# Editing a nanobody against a Comamonas DUF4279 protein

The target is a DUF4279 domain-containing protein from Comamonas, or possibly one domain of it. Its site is built mainly from β-strands bearing aromatic and charged side chains, bordered by loops and a helical segment.

Target sequence: MQFDDDYPSCLETYATLRIFSEKLSAAEIAVALGLSATESFSRGDFFGSKGRIRRHSGWLLSTQGLVTSRDGRRHLAWLLDRLRNKAEGLESLRKSGADLDISCYYLSVGQGGPIMSSEQMLELGQLGLDVWWDVYFDSDI

Starting nanobody: DVQLQASGGGSVQAGGSLRLSCVASQNIEFFNLLGWYRQVPGSQRERVALIVHGKIKYAGSVEGRFTISRDNAKNSIYLQMNNLKPEDSAVYYCRARGRRDYWGQGTQVTVSS

Here is the predicted structure of the unmutated complex.
């Protein structure tokens, strides 16, 4: 796939695989996938000044700060390179009740939006991964 | 469902300061947008200060006077408002947006001359 890393409609974009679970720890999610998160926290961890306990684990694998491109397809390619052999792990997590998606931050110059590849859409569908485009316009932020 | 509870409003003379707080019932790390908006009767809510994917943005009318911050451990978002002016009088609403969009109930700020 050829990318347009200077895609003119985009000021900034990145993609994050997000996994939230009420039942599994971040470590258990990592084991199920055979992957390390870029950011994680576990249910049962203490947080806050009054010793509150997290009710959810979060496991995030993000291209932010790791992939430099204005083409969303390059960010998705980075994730897919790591995920395409993880279908069983992803399905196991879904069956456990985990909430999974890919969140795509996209800051537009004011006209136009992200390009989606038909091949990448097929792979995402086969992995059962929804993509959520969190789109902003430069004039609005 | 997520609930946002805003507090810290009140009456203050021009030049004074207030600190608004907004406490979420769930981890604020779940949201891509956190922020403060304000509204006077008969007008649309206007953006005051946002944290969007870790980047902070201010409305031009408050830049340099207001500071937004967050404390993930307390599930809280704050707005420090300094050098308040009568035109800052409004109901201030906190917002948390991910795949769903949540708003606090509002807290009244009144700045008198």
């Amino acid at each position: 796939m050829q990318f347009d890393d200077d895609y003119p409609s985009c000021l900034e974009t990145y993609a994050t695989l997000r996994i939230f679970s009420e039942k599994l720890s971040a470590a258990e999610i990592a084991v199920a996938l055979g992957l390390s998160a870029t950011e994680s926290f576990s249910r049962g961890d203490f947080f806050g000044s009054k010793g509150r306990i997290r009710r959810h684990s979060g496991w995030l694998l993000s291209t932010q700060g790791l992939v430099t491109s204005r083409d969303g397809r390059r960010h998705l390619a980075w994730l897919l390179d790591r995920l395409r052999n993880k279908a069983e792990g992803l399905e196991s997590l879904r069956k456990s009740g985990a909430d999974l998606d890919i969140s795509c931050y996209y800051l537009s110059v004011g006209q136009g939006g992200p390009i989606m590849s038909s091949e990448q859409m097929l792979e995402l569908g086969q992995l059962g991964l929804d993509v959520w485009w969190d789109v902003y316009f430069d004039s609005d932020i | 469902d997520v609930q946002l509870q805003a507090s810290g409003g009140g009456s203050v003379q021009a030049g004074g300061s207030l600190r608004l707080s907004c406490v979420a019932s769930q981890n604020i790390e779940f949201f891509n947008l956190l922020g403060w908006y304000r509204q006077v009767p008969g007008s649309q809510r206007e953006r005051v200060a946002l944290i969007v994917h870790g980047k902070i943005k201010y409305a031009g009318s408050v830049e340099g006077r207001f500071t937004i911050s967050r404390d993930n451990a307390k599930n809280s978002i704050y707005l420090q408002m300094n050098n308040l002016k009568p035109e800052d009088s409004a109901v201030y609403y906190c917002r948390a947006r991910g795949r769903r969009d949540y708003w606090g109930q509002g807290t009244q700020v009144t700045v008198s001359s």

All structures and binding outcomes here are predictions from modelling, not measurements. Numbering runs sequentially along each chain, without an antibody scheme. Each candidate edits the parent sequence, the best nanobody so far, and is compared with it. Residues belong to the binder unless assigned to the target.

## 1. Leu33Phe and Gly98Asn

With Leu33Phe in CDR1 and Gly98Asn in CDR3, affinity is estimated to exceed that of the starting sequence. Phe33 rests against target Tyr136, as leucine did. Whereas glycine only grazed target Trp132, Asn98 hydrogen-bonds to target Arg18, although Asn32 loses target Asp134. Neither edit can be credited alone, and both are carried forward.

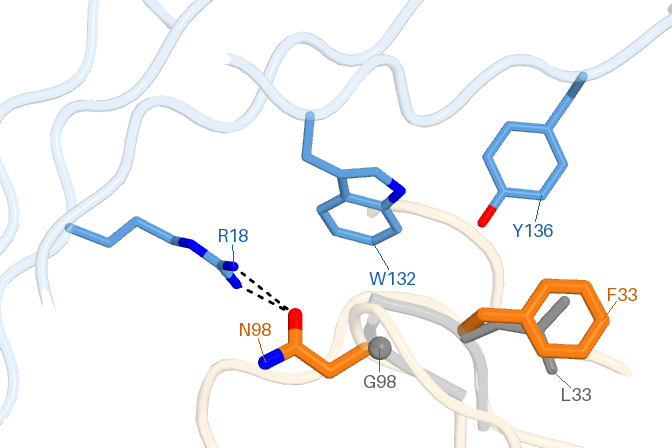
Leu33Phe and Gly98Asn beside target Arg18, Trp132 and Tyr136, with old side chains gray, new ones orange and target residues blue. Throughout, dashed lines are the polar contacts of just the one model drawn; a bond that most other predictions lack is treated as absent in the text.

## 2. Arg99Asp

Modelling suggests that, upon Arg99Asp in CDR3, the binder loses affinity. Arginine forms salt bridges with target Asp99 and Asp101 despite lying near target Arg18. Aspartate keeps only the contact with target Trp132 and is probably unsuited to this acidic patch. Arg99 stays.

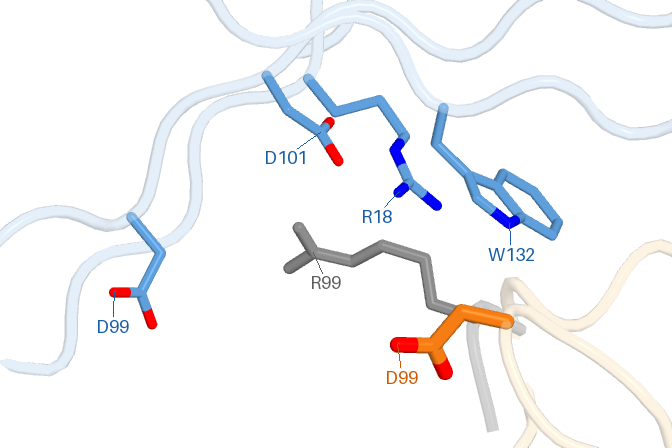
Arg99Asp with target Arg18, Asp99, Asp101 and Trp132.

## 3. Asn98Val

The Asn98Val candidate is predicted to bind far more loosely. No reliable binding arrangement emerges, so the cause is uncertain, but valine cannot reproduce asparagine's side-chain hydrogen bond to target Arg18. The edit is dropped.

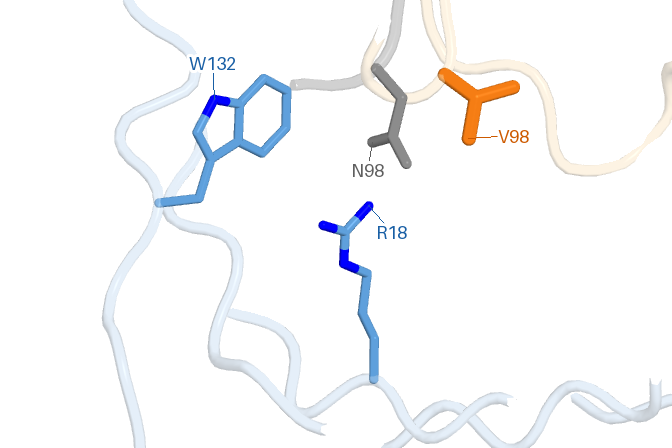
Asn98Val with target Arg18 and Trp132.

## 4. Phe33Tyr and Val52Leu

Phe33Tyr, together with Val52Leu in CDR2, is expected to leave affinity about the same. Both positions still meet target Tyr136, and Leu52 also reaches target Ile141, while His53 loses its contact with target Tyr136. Gains and losses may cancel, and the parent sequence stands.

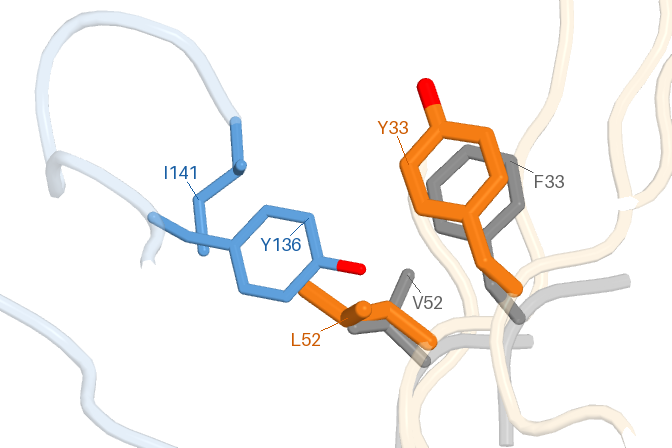
Phe33Tyr and Val52Leu with target Tyr136 and Ile141.

## 5. Phe33Val

For Phe33Val, predicted binding worsens sharply. The complex cannot be modelled with confidence. Leucine, phenylalanine and tyrosine all reach target Tyr136 from here, so valine may simply be too short. Phe33 is retained.

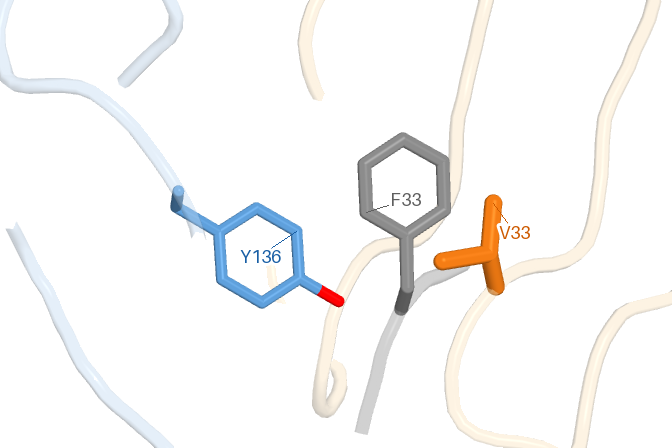
Phe33Val with target Tyr136.

## 6. Phe30Tyr

With Phe30Tyr in CDR1, affinity is estimated to be higher than that of the parent sequence. Phenylalanine lies against target Glu39, Phe41 and Leu60, whereas tyrosine keeps only target Phe41. These contacts do not explain the gain. Tyr30 is carried forward.

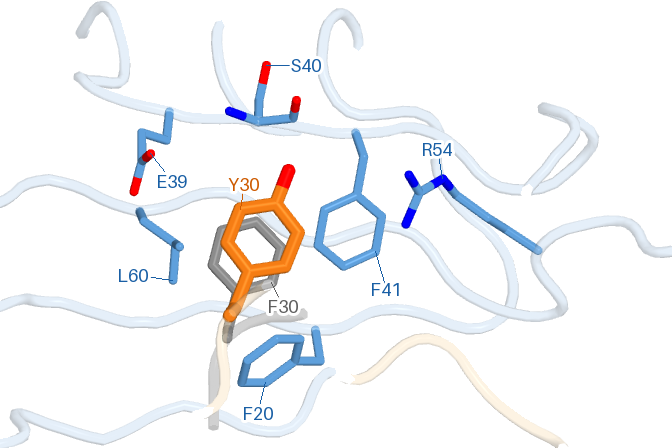
Phe30Tyr with target residues including Glu39, Phe41 and Leu60.

## 7. Asn32Leu

Modelling suggests that, upon Asn32Leu in CDR1, the binder loses much of its affinity. Asparagine only brushes target Tyr14, and leucine finds no stable partner. Gln26, Tyr30 and Asn75 also lose contacts, hinting that Asn32 helps position its loop. The edit is discarded.

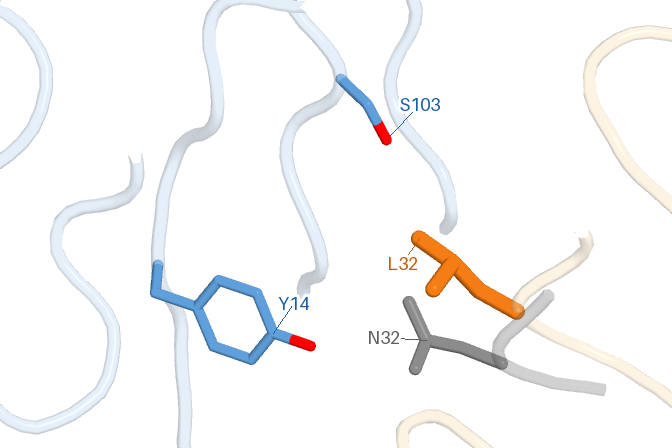
Asn32Leu with target Tyr14 and Ser103.

## 8. Asn98Leu

The Asn98Leu candidate is predicted to bind much more weakly. Leucine exchanges the hydrogen bond to target Arg18 for packing against target Phe20. Taken with the valine result, this suggests that nonpolar bulk is a poor substitute for a polar partner to the arginine. Asn98 stays.

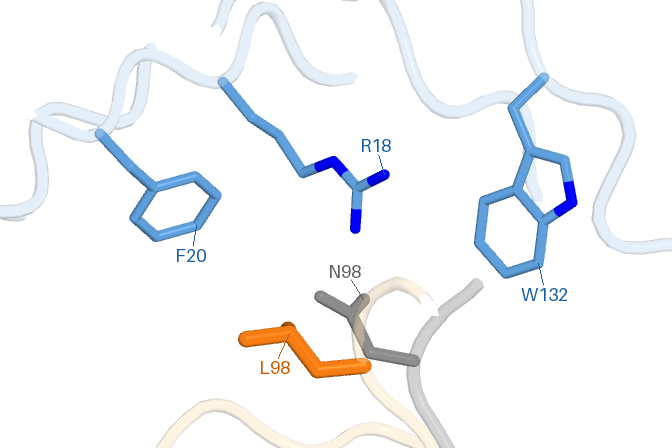
Asn98Leu with target Arg18, Phe20 and Trp132.

## 9. Asn32Lys and His53Met

Asn32Lys, together with His53Met in CDR2, is expected to lower affinity greatly. No dependable complex is obtained. His53 hydrogen-bonds to target Tyr14 and Asp134 and nestles against target Tyr105 and Tyr136, a dual role that methionine is unlikely to fill. Replacing the compact Asn32 with a long, charged lysine could equally be responsible. Neither edit is kept.

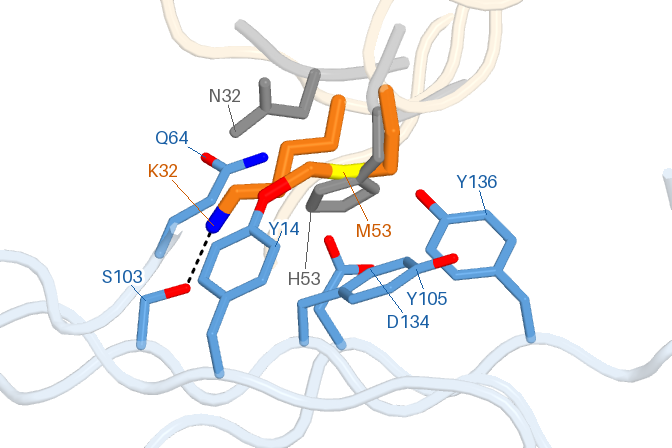
Asn32Lys and His53Met with target residues including Tyr14, Tyr105, Asp134 and Tyr136.

## 10. Tyr30Arg and Val52Arg

For Tyr30Arg with Val52Arg, predicted binding worsens. The binder shifts, and position 30 leaves target Phe41 for target Phe20, adding a salt bridge to target Asp99 and a backbone hydrogen bond to target Arg18. Arg52 still meets target Tyr136, but Lys55 loses its salt bridge to target Glu12. The new contacts apparently fail to offset the losses, and both edits are dropped.

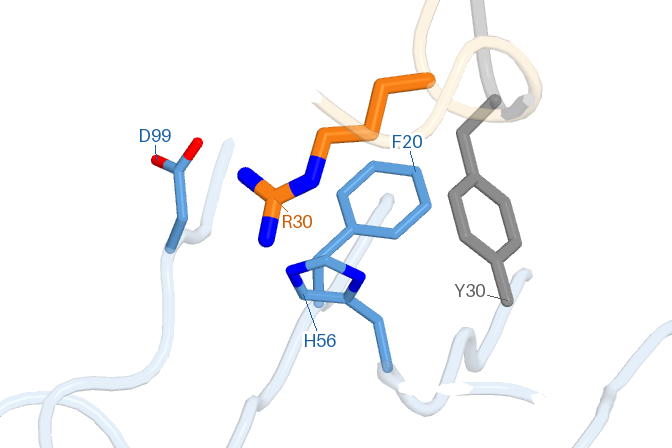
Tyr30Arg with target Phe20, His56 and Asp99, the old binder overlaid on the new pose.

## 11. Tyr30Arg and Arg99Pro

With Tyr30Arg and Arg99Pro, affinity is estimated to be far below that of the parent sequence. The binder's placement is unresolved. Tyr30's ring is removed from target Phe41, and proline cannot form Arg99's salt bridges and may distort CDR3. The effects cannot be separated, and neither edit is adopted.

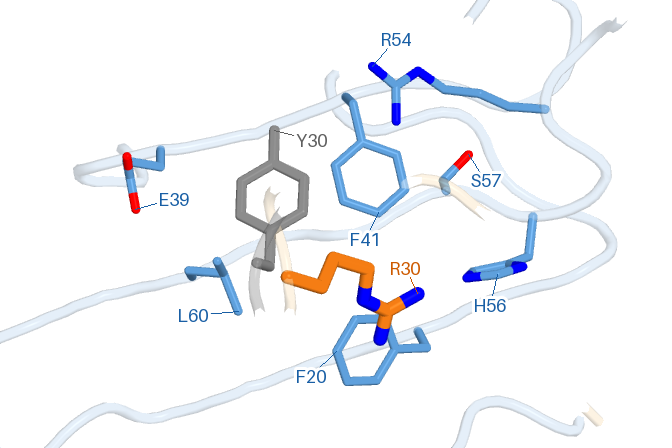
Tyr30Arg near target residues including Phe20, Phe41 and His56, the variant overlaid on the earlier design's pose.

## 12. Val52Pro and Asn98Asp

Modelling suggests that, upon Val52Pro and Asn98Asp, the binder loses affinity. Pro52 keeps target Tyr136 and adds target Ile141, while Asp98 turns the hydrogen bond to target Arg18 into a salt bridge. These seemingly favorable contacts leave the decline unexplained, though proline could strain CDR2. The parent sequence stands.

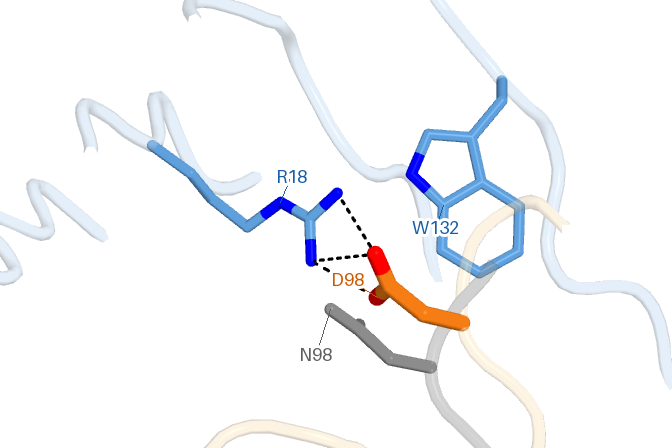
Asn98Asp with target Arg18 and Trp132.

## 13. Tyr30Pro

The Tyr30Pro candidate is predicted to bind more loosely. Proline keeps target Phe41 and adds target Phe20, but Gln26 parts from target Arg55. A constrained backbone may disturb CDR1, and Tyr30 is retained.

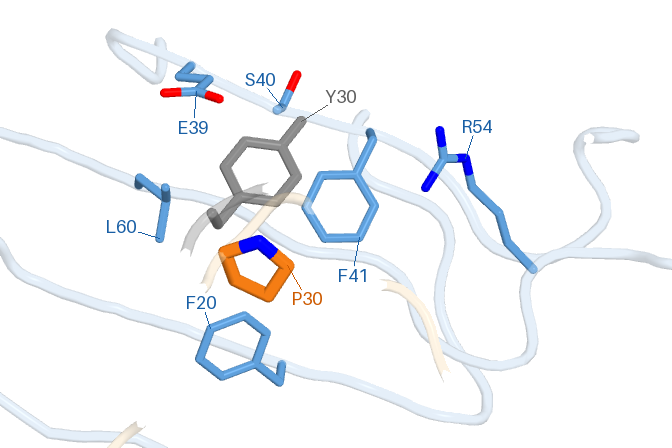
Tyr30Pro with target residues including Phe20 and Phe41.

## 14. Val52Thr

Val52Thr is expected to raise affinity greatly. Threonine, similar to valine in shape, preserves the packing against target Tyr136 and adds a hydrogen bond to it. The binder also shifts: Gln26 gains hydrogen bonds to target His56, Tyr30 moves from target Phe41 to target Phe20, and Glu29 loses its salt bridge to target Arg54. The gain plausibly reflects both the hydroxyl and this repositioning. Thr52 is carried forward.

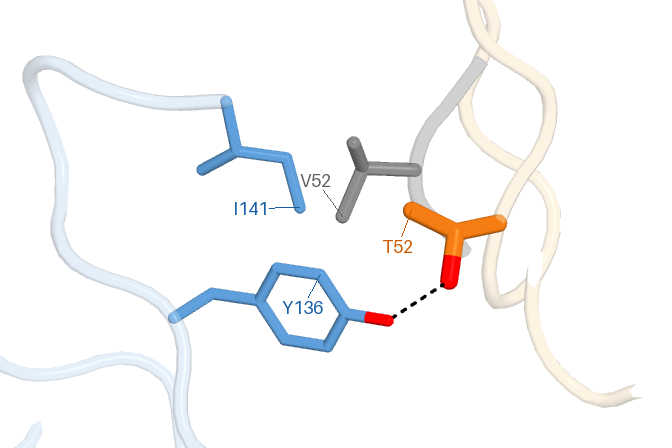
Val52Thr with target Tyr136 and Ile141.

## 15. Tyr30Arg

For Tyr30Arg alone, predicted binding worsens sharply. Arginine retains target Phe20, touches target His56 and forms a salt bridge with target Asp99, but Gln26 loses its hold on target Arg55 and His56. The added charge pair seems to come at the neighboring residue's expense. Tyr30 stays.

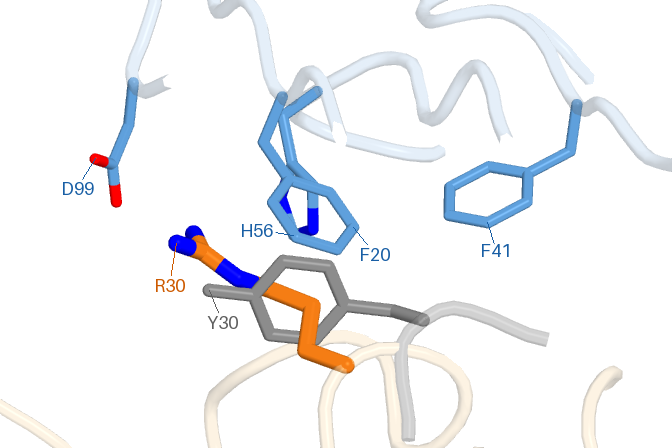
Tyr30Arg with target Phe20, Phe41, His56 and Asp99.

## 16. Glu29Leu and Tyr30Phe

With Glu29Leu and Tyr30Phe, both in CDR1, affinity is estimated to be lower than that of the parent sequence. Positions 29 and 30 still meet target Phe41 and Phe20, respectively. However, Gln26 loses target Arg55, and Gln26 and Asn27 lose hydrogen bonds to the target backbone, so the more hydrophobic loop may sit less well. Neither edit is kept.

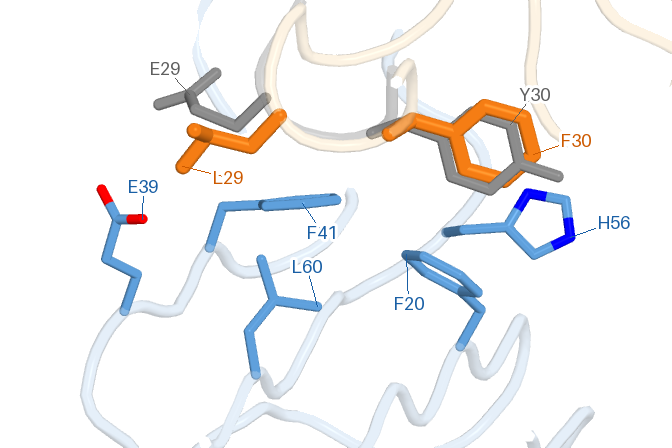
Glu29Leu and Tyr30Phe with target residues including Phe20, Phe41 and His56.

## What the predictions favor

The best design is candidate 14, which carries Phe30Tyr, Leu33Phe, Val52Thr and Gly98Asn. It is predicted to bind far more tightly than the starting nanobody, through a confidently modelled interface.

Final sequence: DVQLQASGGGSVQAGGSLRLSCVASQNIEYFNFLGWYRQVPGSQRERVALITHGKIKYAGSVEGRFTISRDNAKNSIYLQMNNLKPEDSAVYYCRARNRRDYWGQGTQVTVSS

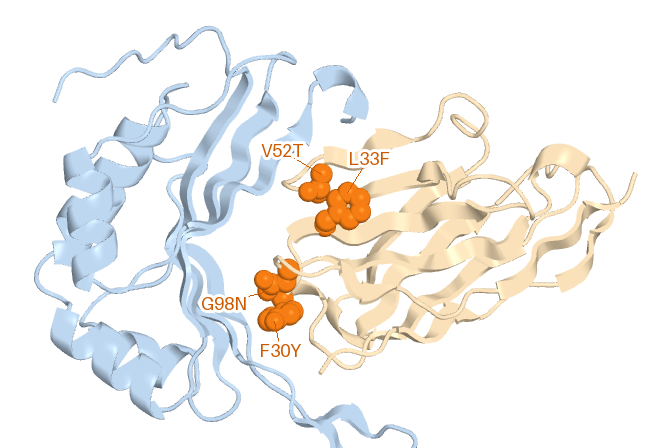
The final complex, with the target pale blue, the binder pale orange and side chains that differ from the start as orange spheres.

Around target Tyr136, the predictions favor a large hydrophobic or aromatic side chain at position 33 and a small hydroxyl-bearing threonine at 52. His53 and Arg97 hydrogen-bond or pair with target Asp134, and Lys55 pairs with target Glu12, though none of these is tested alone. Beside target Arg18, neutral polar asparagines are favored at 32 and 98, while arginine at 99 complements target Asp99 and Asp101. Tyrosine is preferred at 30, against target Phe20, with Gln26 and Asn27 anchoring CDR1 around target Arg55 and His56.

The predictions disfavor aliphatic side chains at 32 and 98, valine at 33, aspartate at 99, and arginine or proline at 30. A new salt bridge or packing contact is no guarantee of better predicted binding, particularly when neighboring residues lose their own contacts.